Mutating a minibinder against a Streptomyces SseB domain protein

The target is an SseB N-terminal domain-containing protein from Streptomyces, and the sequence used may be just one domain of it. Its binding site combines exposed strand edges, hydrophobic patches and scattered charged side chains.

Target sequence: MGSELSTGTAELRAQMAAFLRGEGDPQALVEAARGAELLLPLLGEGALWSGELDDSRWLFAFTSTGEMHAFLQQKWEAAKPDELPAELARYVRYLRVGGEELLQELLPELVERDRVPMGVVVDVSSGLRAFLPPVSGIVPDGIALDKESVAKGELAAW

Starting binder, 65 residues: MKKYKEAMALARLPGGWKKFLKKLQKDVGEEIAEFLMENDDLIDSLEFLPKYKKKIVNEDGEEEQ

All structures and changes in binding described here were computed by a model, and none was measured in the laboratory. The binder met the target with two helices, a short strand, a third helix and a tail. Each candidate was made by mutating the running best binder and was then compared with it.

According to the structural model, D41V increased binding to the target. On the binder's strand, aspartate had formed a salt bridge with target R57. Valine gave that up, kept the backbone hydrogen bonds to target S50 and rested against target E52. Valine suits strands, and removing a negative charge near E52 may also have helped. This candidate became the running best.

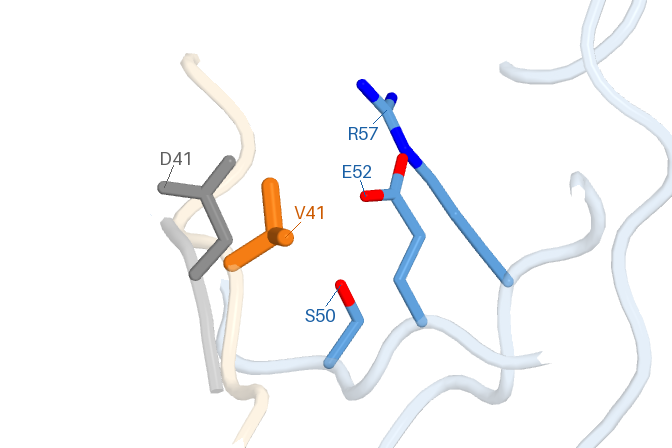
D41V beside target S50, E52 and R57, with the old side chain gray, the new one orange and target residues blue. Only one of the repeated predictions is pictured each time, with dashes for its possible hydrogen bonds; the text counts only contacts that most of the models share.

In this model, S45V+V57I appeared to leave the binder better at binding. Just past the strand, valine 45 lost serine's hydrogen bond to target G46 but kept the backbone pairing there and the contact with target L48. In the tail, isoleucine 57 touched target Y94 and R96, as valine had. Extra nonpolar surface may have helped at either position, and both mutations were carried forward.

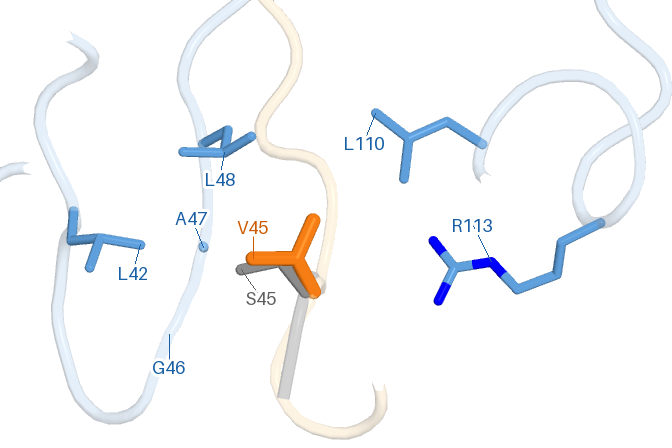
S45V with target G46, A47 and L48.

The A11K+V41L variant was compared with the running best, and its predicted binding was judged worse. In the first helix, lysine 11 reached beyond alanine's partner, target V135, to L145 and D146. Leucine 41 added contact with target R57. Elsewhere, binder D40 lost its hydrogen bond to target W49, so the larger side chains may have disturbed the fit. Neither was kept.

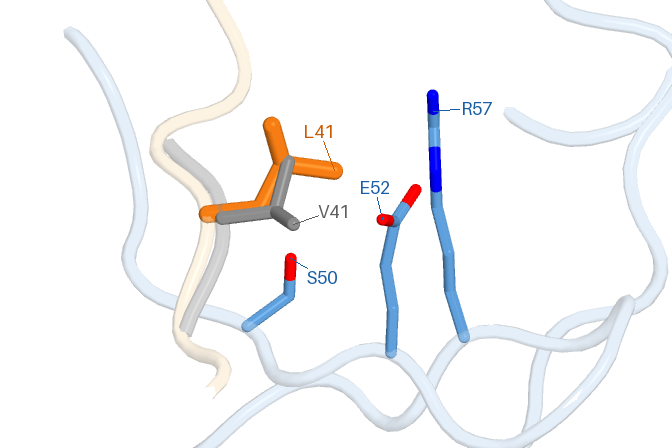
V41L with target S50, E52 and R57.

Q25N lowered the binder's predicted affinity. From the second helix, glutamine had hydrogen-bonded to the backbone of target R129 and F131. Asparagine held on to F131 but lost the R129 bond and the contact with target L29. It carries the same amide on a chain one carbon shorter, which suggests that reach mattered here. Glutamine stayed.

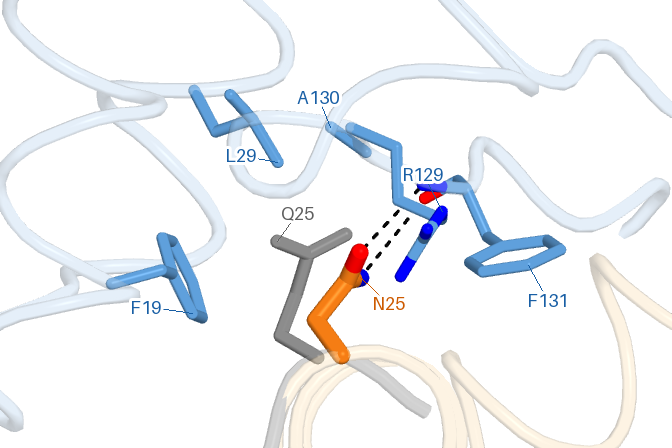
Q25N among target F19, L29, R129, A130 and F131.

Carrying I43E+V45M+I56R, the modelled complex appeared less stable than the running best. On the strand, glutamate 43 left target M118 and formed a salt bridge with R57, but also approached the like charge of target D114. Methionine 45 kept valine's contacts. Arginine 56 traded target L42 for a salt bridge with E101, while neighbouring binder I57 lost its backbone pairing with target Y94. The new charge pairs probably did not repay the lost packing and pairing, and the candidate was dropped.

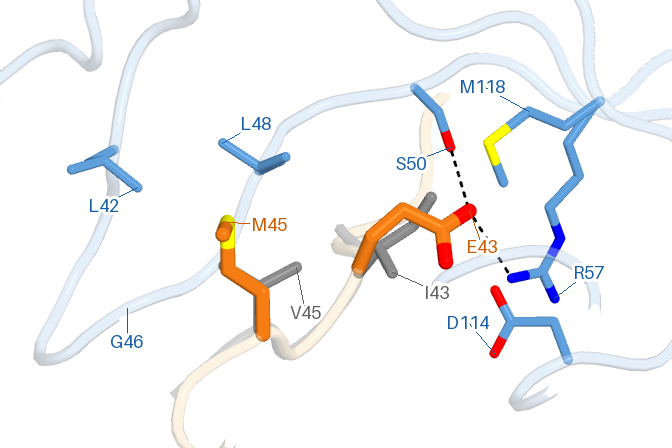
I43E and V45M with target L48, S50, R57, D114 and M118.

According to the model, M8K+K18E+L46K increased binding. Lysine 8, in the first helix, gained a salt bridge to target D54, and lysine 46, at the start of the third, gained one to target E45. Glutamate 18 still touched target P26 but sat near the like charge of target D25. Matching lysines to acidic neighbours plausibly outweighed that repulsion, although no mutation was tested alone. All three entered the running best.

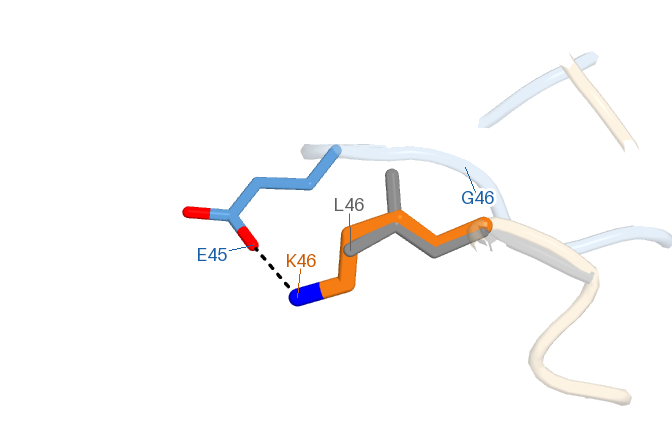
L46K beside target E45 and G46.

In this model, A11K+I43N appeared to leave the binder worse at binding. Position 11 only grazed the target with either side chain. Asparagine 43 made hydrogen bonds to target S50 and R57 but gave up isoleucine's packing against S50 and M118. Polar groups must shed water to form such bonds, which may have made this a poor exchange. The pair was discarded.

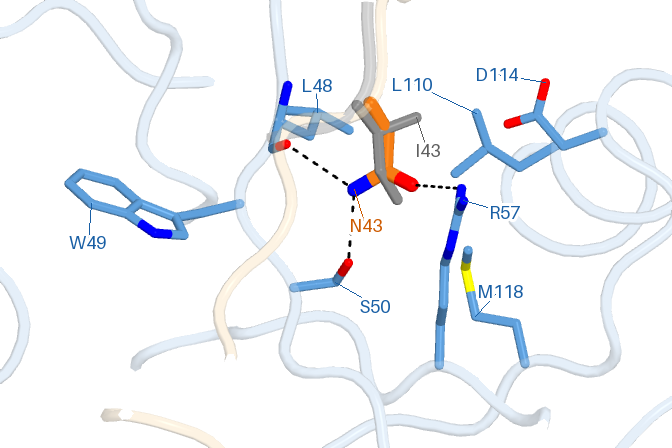
I43N with target L48, S50, R57 and M118.

The L21I+D40W+K55R+E59Q variant was judged about equivalent to the running best in predicted binding. Isoleucine 21 exchanged target F19 and L29 for I138. Tryptophan 40 lay against target W49 and K75 without aspartate's hydrogen bond and salt bridge. Arginine 55 preserved the salt bridge to target E101, and glutamine 59 still touched target Y91. Gains and losses may have cancelled, and none of the mutations was kept.

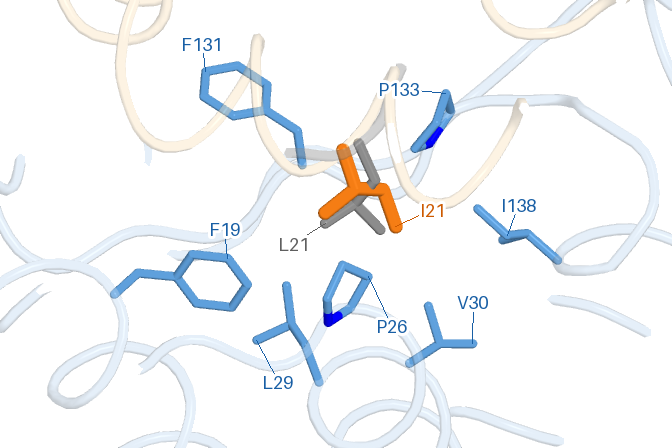
L21I among target F19, P26, L29, P133 and I138.

E18L+N39E lowered the computed affinity. Leucine 18 removed the charge near target D25 and shifted from target P26 to Q27, while binder W17 and K22 also lost touch with P26. In the loop before the strand, glutamate 39 kept the backbone pairing with target E52 but placed one acid beside another. Either mutation could have been responsible, and both were dropped.

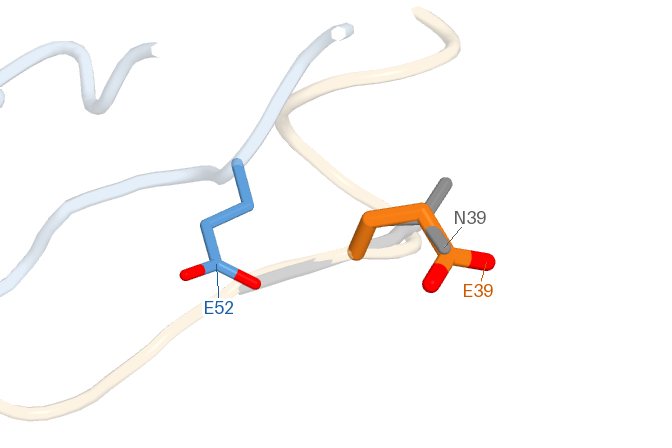
N39E beside target E52.

Carrying L21W+L42M, the predicted complex appeared less stable than the running best. In the second helix, tryptophan 21 kept leucine's partners and added target V30 and F131. On the strand, methionine 42 added target A47 and L48. These gains do not explain the result, although binder F20 lost target V135, a hint that the added bulk shifted the helix. Both leucines stayed.

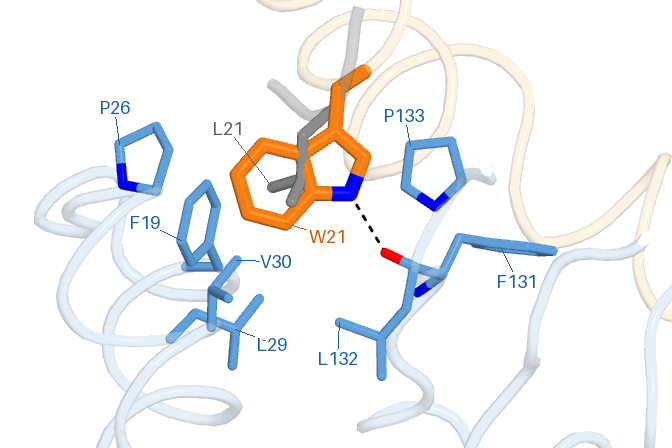
L21W among target F19, P26, L29, V30, F131 and P133.

According to the structural model, K26E+I32V+V41K+F48L increased binding. Glutamate 26 reached target F19, where lysine had made no lasting contact, and valine 32 still met target L53 and F131. Lysine 41 retained the backbone bonds to target S50 but no longer leaned on E52. Leucine 48 kept target L110 while releasing E109 and R113, and nearby binder K51 settled against E109. The contacts point to no single cause. This candidate became the running best.

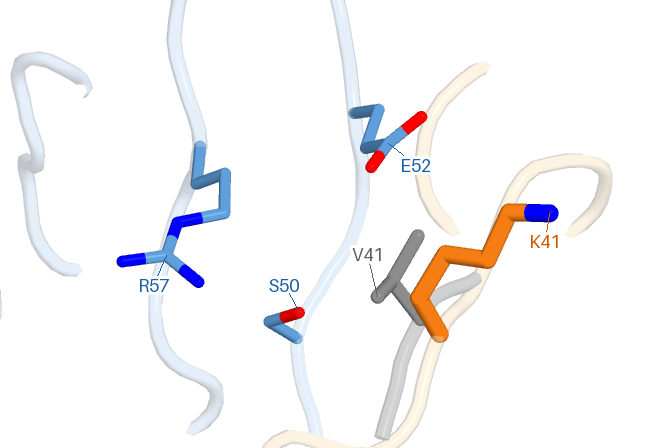
V41K with target S50, E52 and R57.

In this model, D44L appeared to leave the binder no better or worse at binding. At the end of the strand, both residues hydrogen-bonded to target R113 through the backbone, so the side chain probably mattered little. Aspartate was retained.

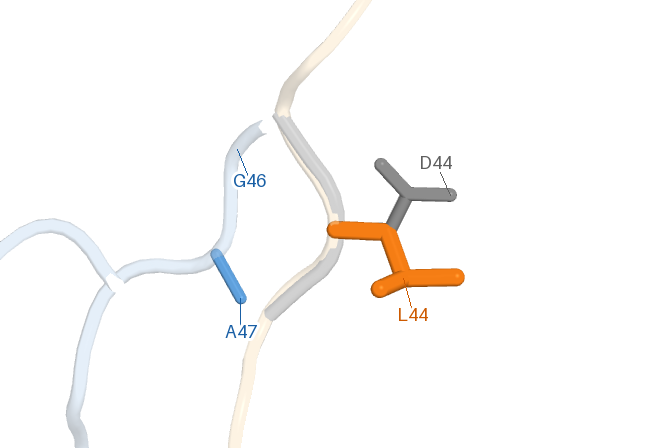
D44L near target G46 and A47.

The E30T+Y52W variant was set against the running best, and its predicted binding was judged about the same. Threonine 30 made a hydrogen bond to target R129, which glutamate had only brushed. In the third helix, tryptophan 52 kept tyrosine's contacts with target L106 and E109 and spread onto E101 and E105. The broader contact brought no evident benefit, and the pair was not adopted.

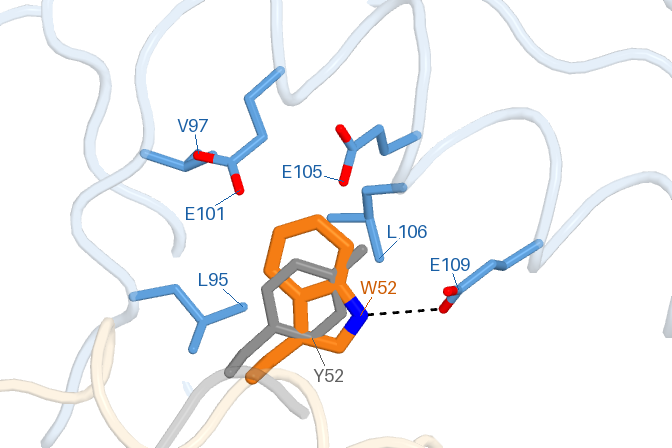
Y52W with target E101, E105, L106 and E109.

K5R+K8A kept the predicted affinity essentially unchanged. Alanine 8 gave up lysine's salt bridge to target D54 and its contacts with target L145 and W158. Arginine 5, about a helical turn away, formed its own bridge to D54 and may have compensated. The running best stood.

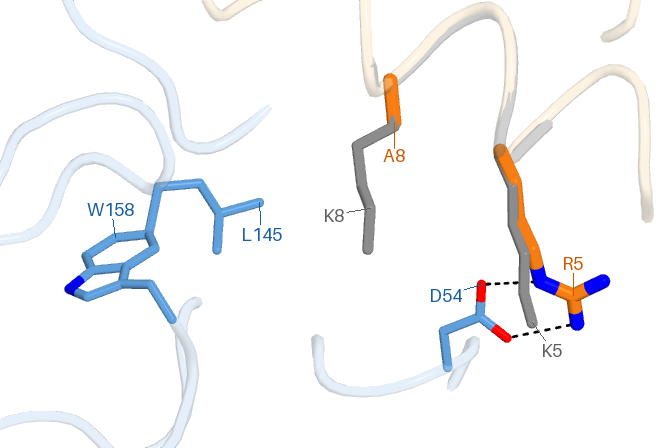
K5R and K8A with target D54, L145 and W158.

Carrying Y4R+K22I, the modelled complex appeared less stable than the running best. In the first helix, tyrosine 4 had lain against target L53 and W58, whereas arginine kept only L53. Isoleucine 22 made firmer contact with target P26, but binder K8 lost its bridge to target D54. Removing the aromatic ring may have loosened the first helix. Neither mutation was kept.

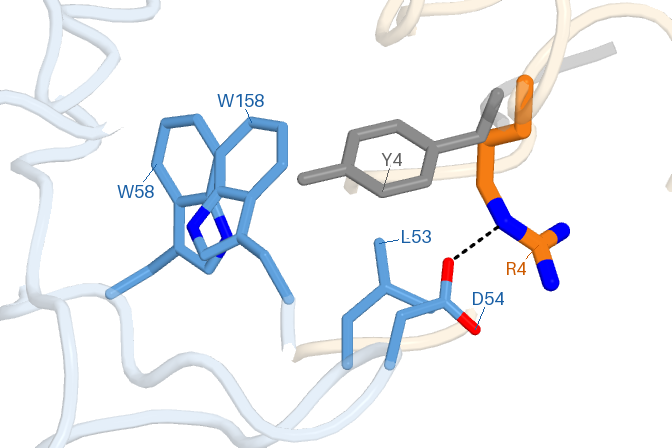
Y4R with target L53, D54, W58 and W158.

According to the model, K8F+K46H+I57Q decreased binding. Phenylalanine 8 and histidine 46 lost the salt bridges to target D54 and E45, respectively. Glutamine 57 preserved isoleucine's contacts, though binder E63 lost its bridge to target R96. The missing charge pairs are a plausible cause, but their effects cannot be separated. The candidate was dropped.

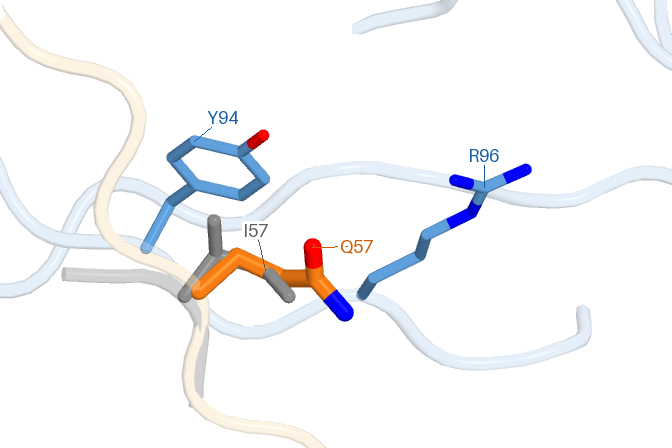
I57Q beside target Y94 and R96.

In this model, Y4H+I56W appeared to leave the binder far worse at binding. Histidine 4 touched target L53 and D54 but lost W58. Isoleucine 56 had nestled against target L42 and L95, whereas tryptophan merely skimmed L95, perhaps being too large to fit. Salt bridges from binder K8 to target D54 and from binder E64 to target R93 also disappeared. With both ends of the binder disturbed, neither mutation can take sole blame, and neither was kept.

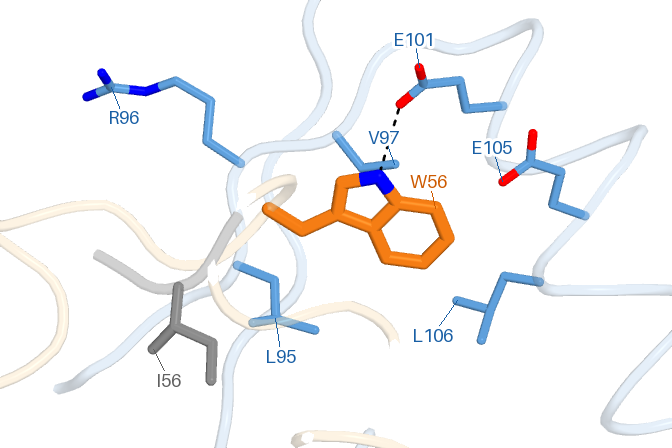
I56W near target L95, R96 and E101, with the old binder laid onto the new pose.

The F20M+K55T variant was judged worse than the running best in predicted binding. In the second helix, methionine 20 kept target P133 but lost phenylalanine's contact with target V135. Threonine 55 retained the backbone pairing with target R96 but, being uncharged, lost the salt bridge to target E101. Either loss may have mattered, and the pair was discarded.

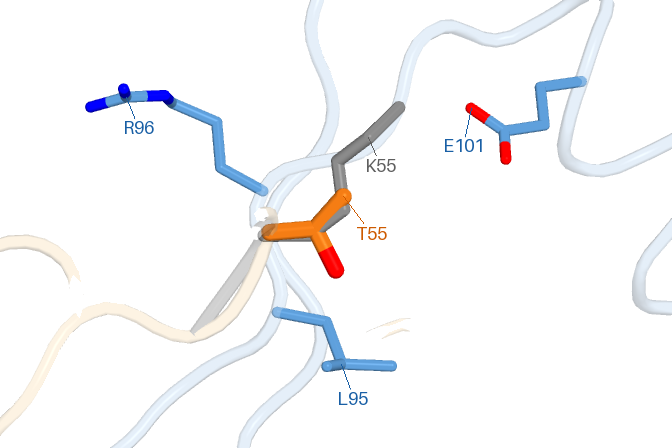
K55T with target L95, R96 and E101.

The best design overall was the candidate that added K26E+I32V+V41K+F48L. Relative to the start it carried M8K+K18E+K26E+I32V+D41K+S45V+L46K+F48L+V57I. Its predicted binding was far better than that of the starting binder, and its interface was modelled with confidence.

Final binder: MKKYKEAKALARLPGGWEKFLKKLQEDVGEEVAEFLMENDKLIDVKELLPKYKKKIINEDGEEEQ

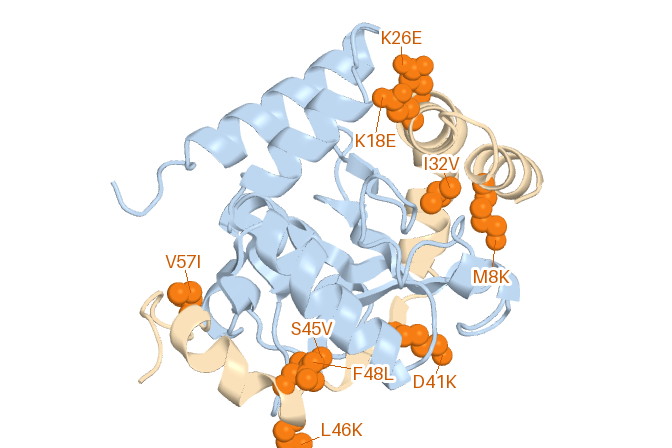
The whole final complex, with the target pale blue, the binder pale orange and side chains that differ from the start as orange spheres.

Against this target, the predictions favor a binder that pairs its backbone with target G46, L48, S50 and E52 through positions 39 to 46, and with target Y94 and R96 through positions 57 and 55. In the second helix, they favor hydrophobic W17, F20, L21 and L24 over the target surface around P26, F131 and P133, with a glutamine at 25 long enough to reach the target backbone. Valine was preferred to aspartate at binder position 41, and lysine was also accommodated.

Less certainly, because the mutations came in groups, the predictions favor tyrosine at binder position 4 against target W58, isoleucine at 43 and 56, and positive side chains at 8 (or 5), 46 and 55 facing target D54, E45 and E101. They disfavor polar replacements at binder position 43, a shorter side chain at 25 and tryptophan at 21 or 56. Added contacts often brought no predicted gain, so each is best weighed against what it displaces.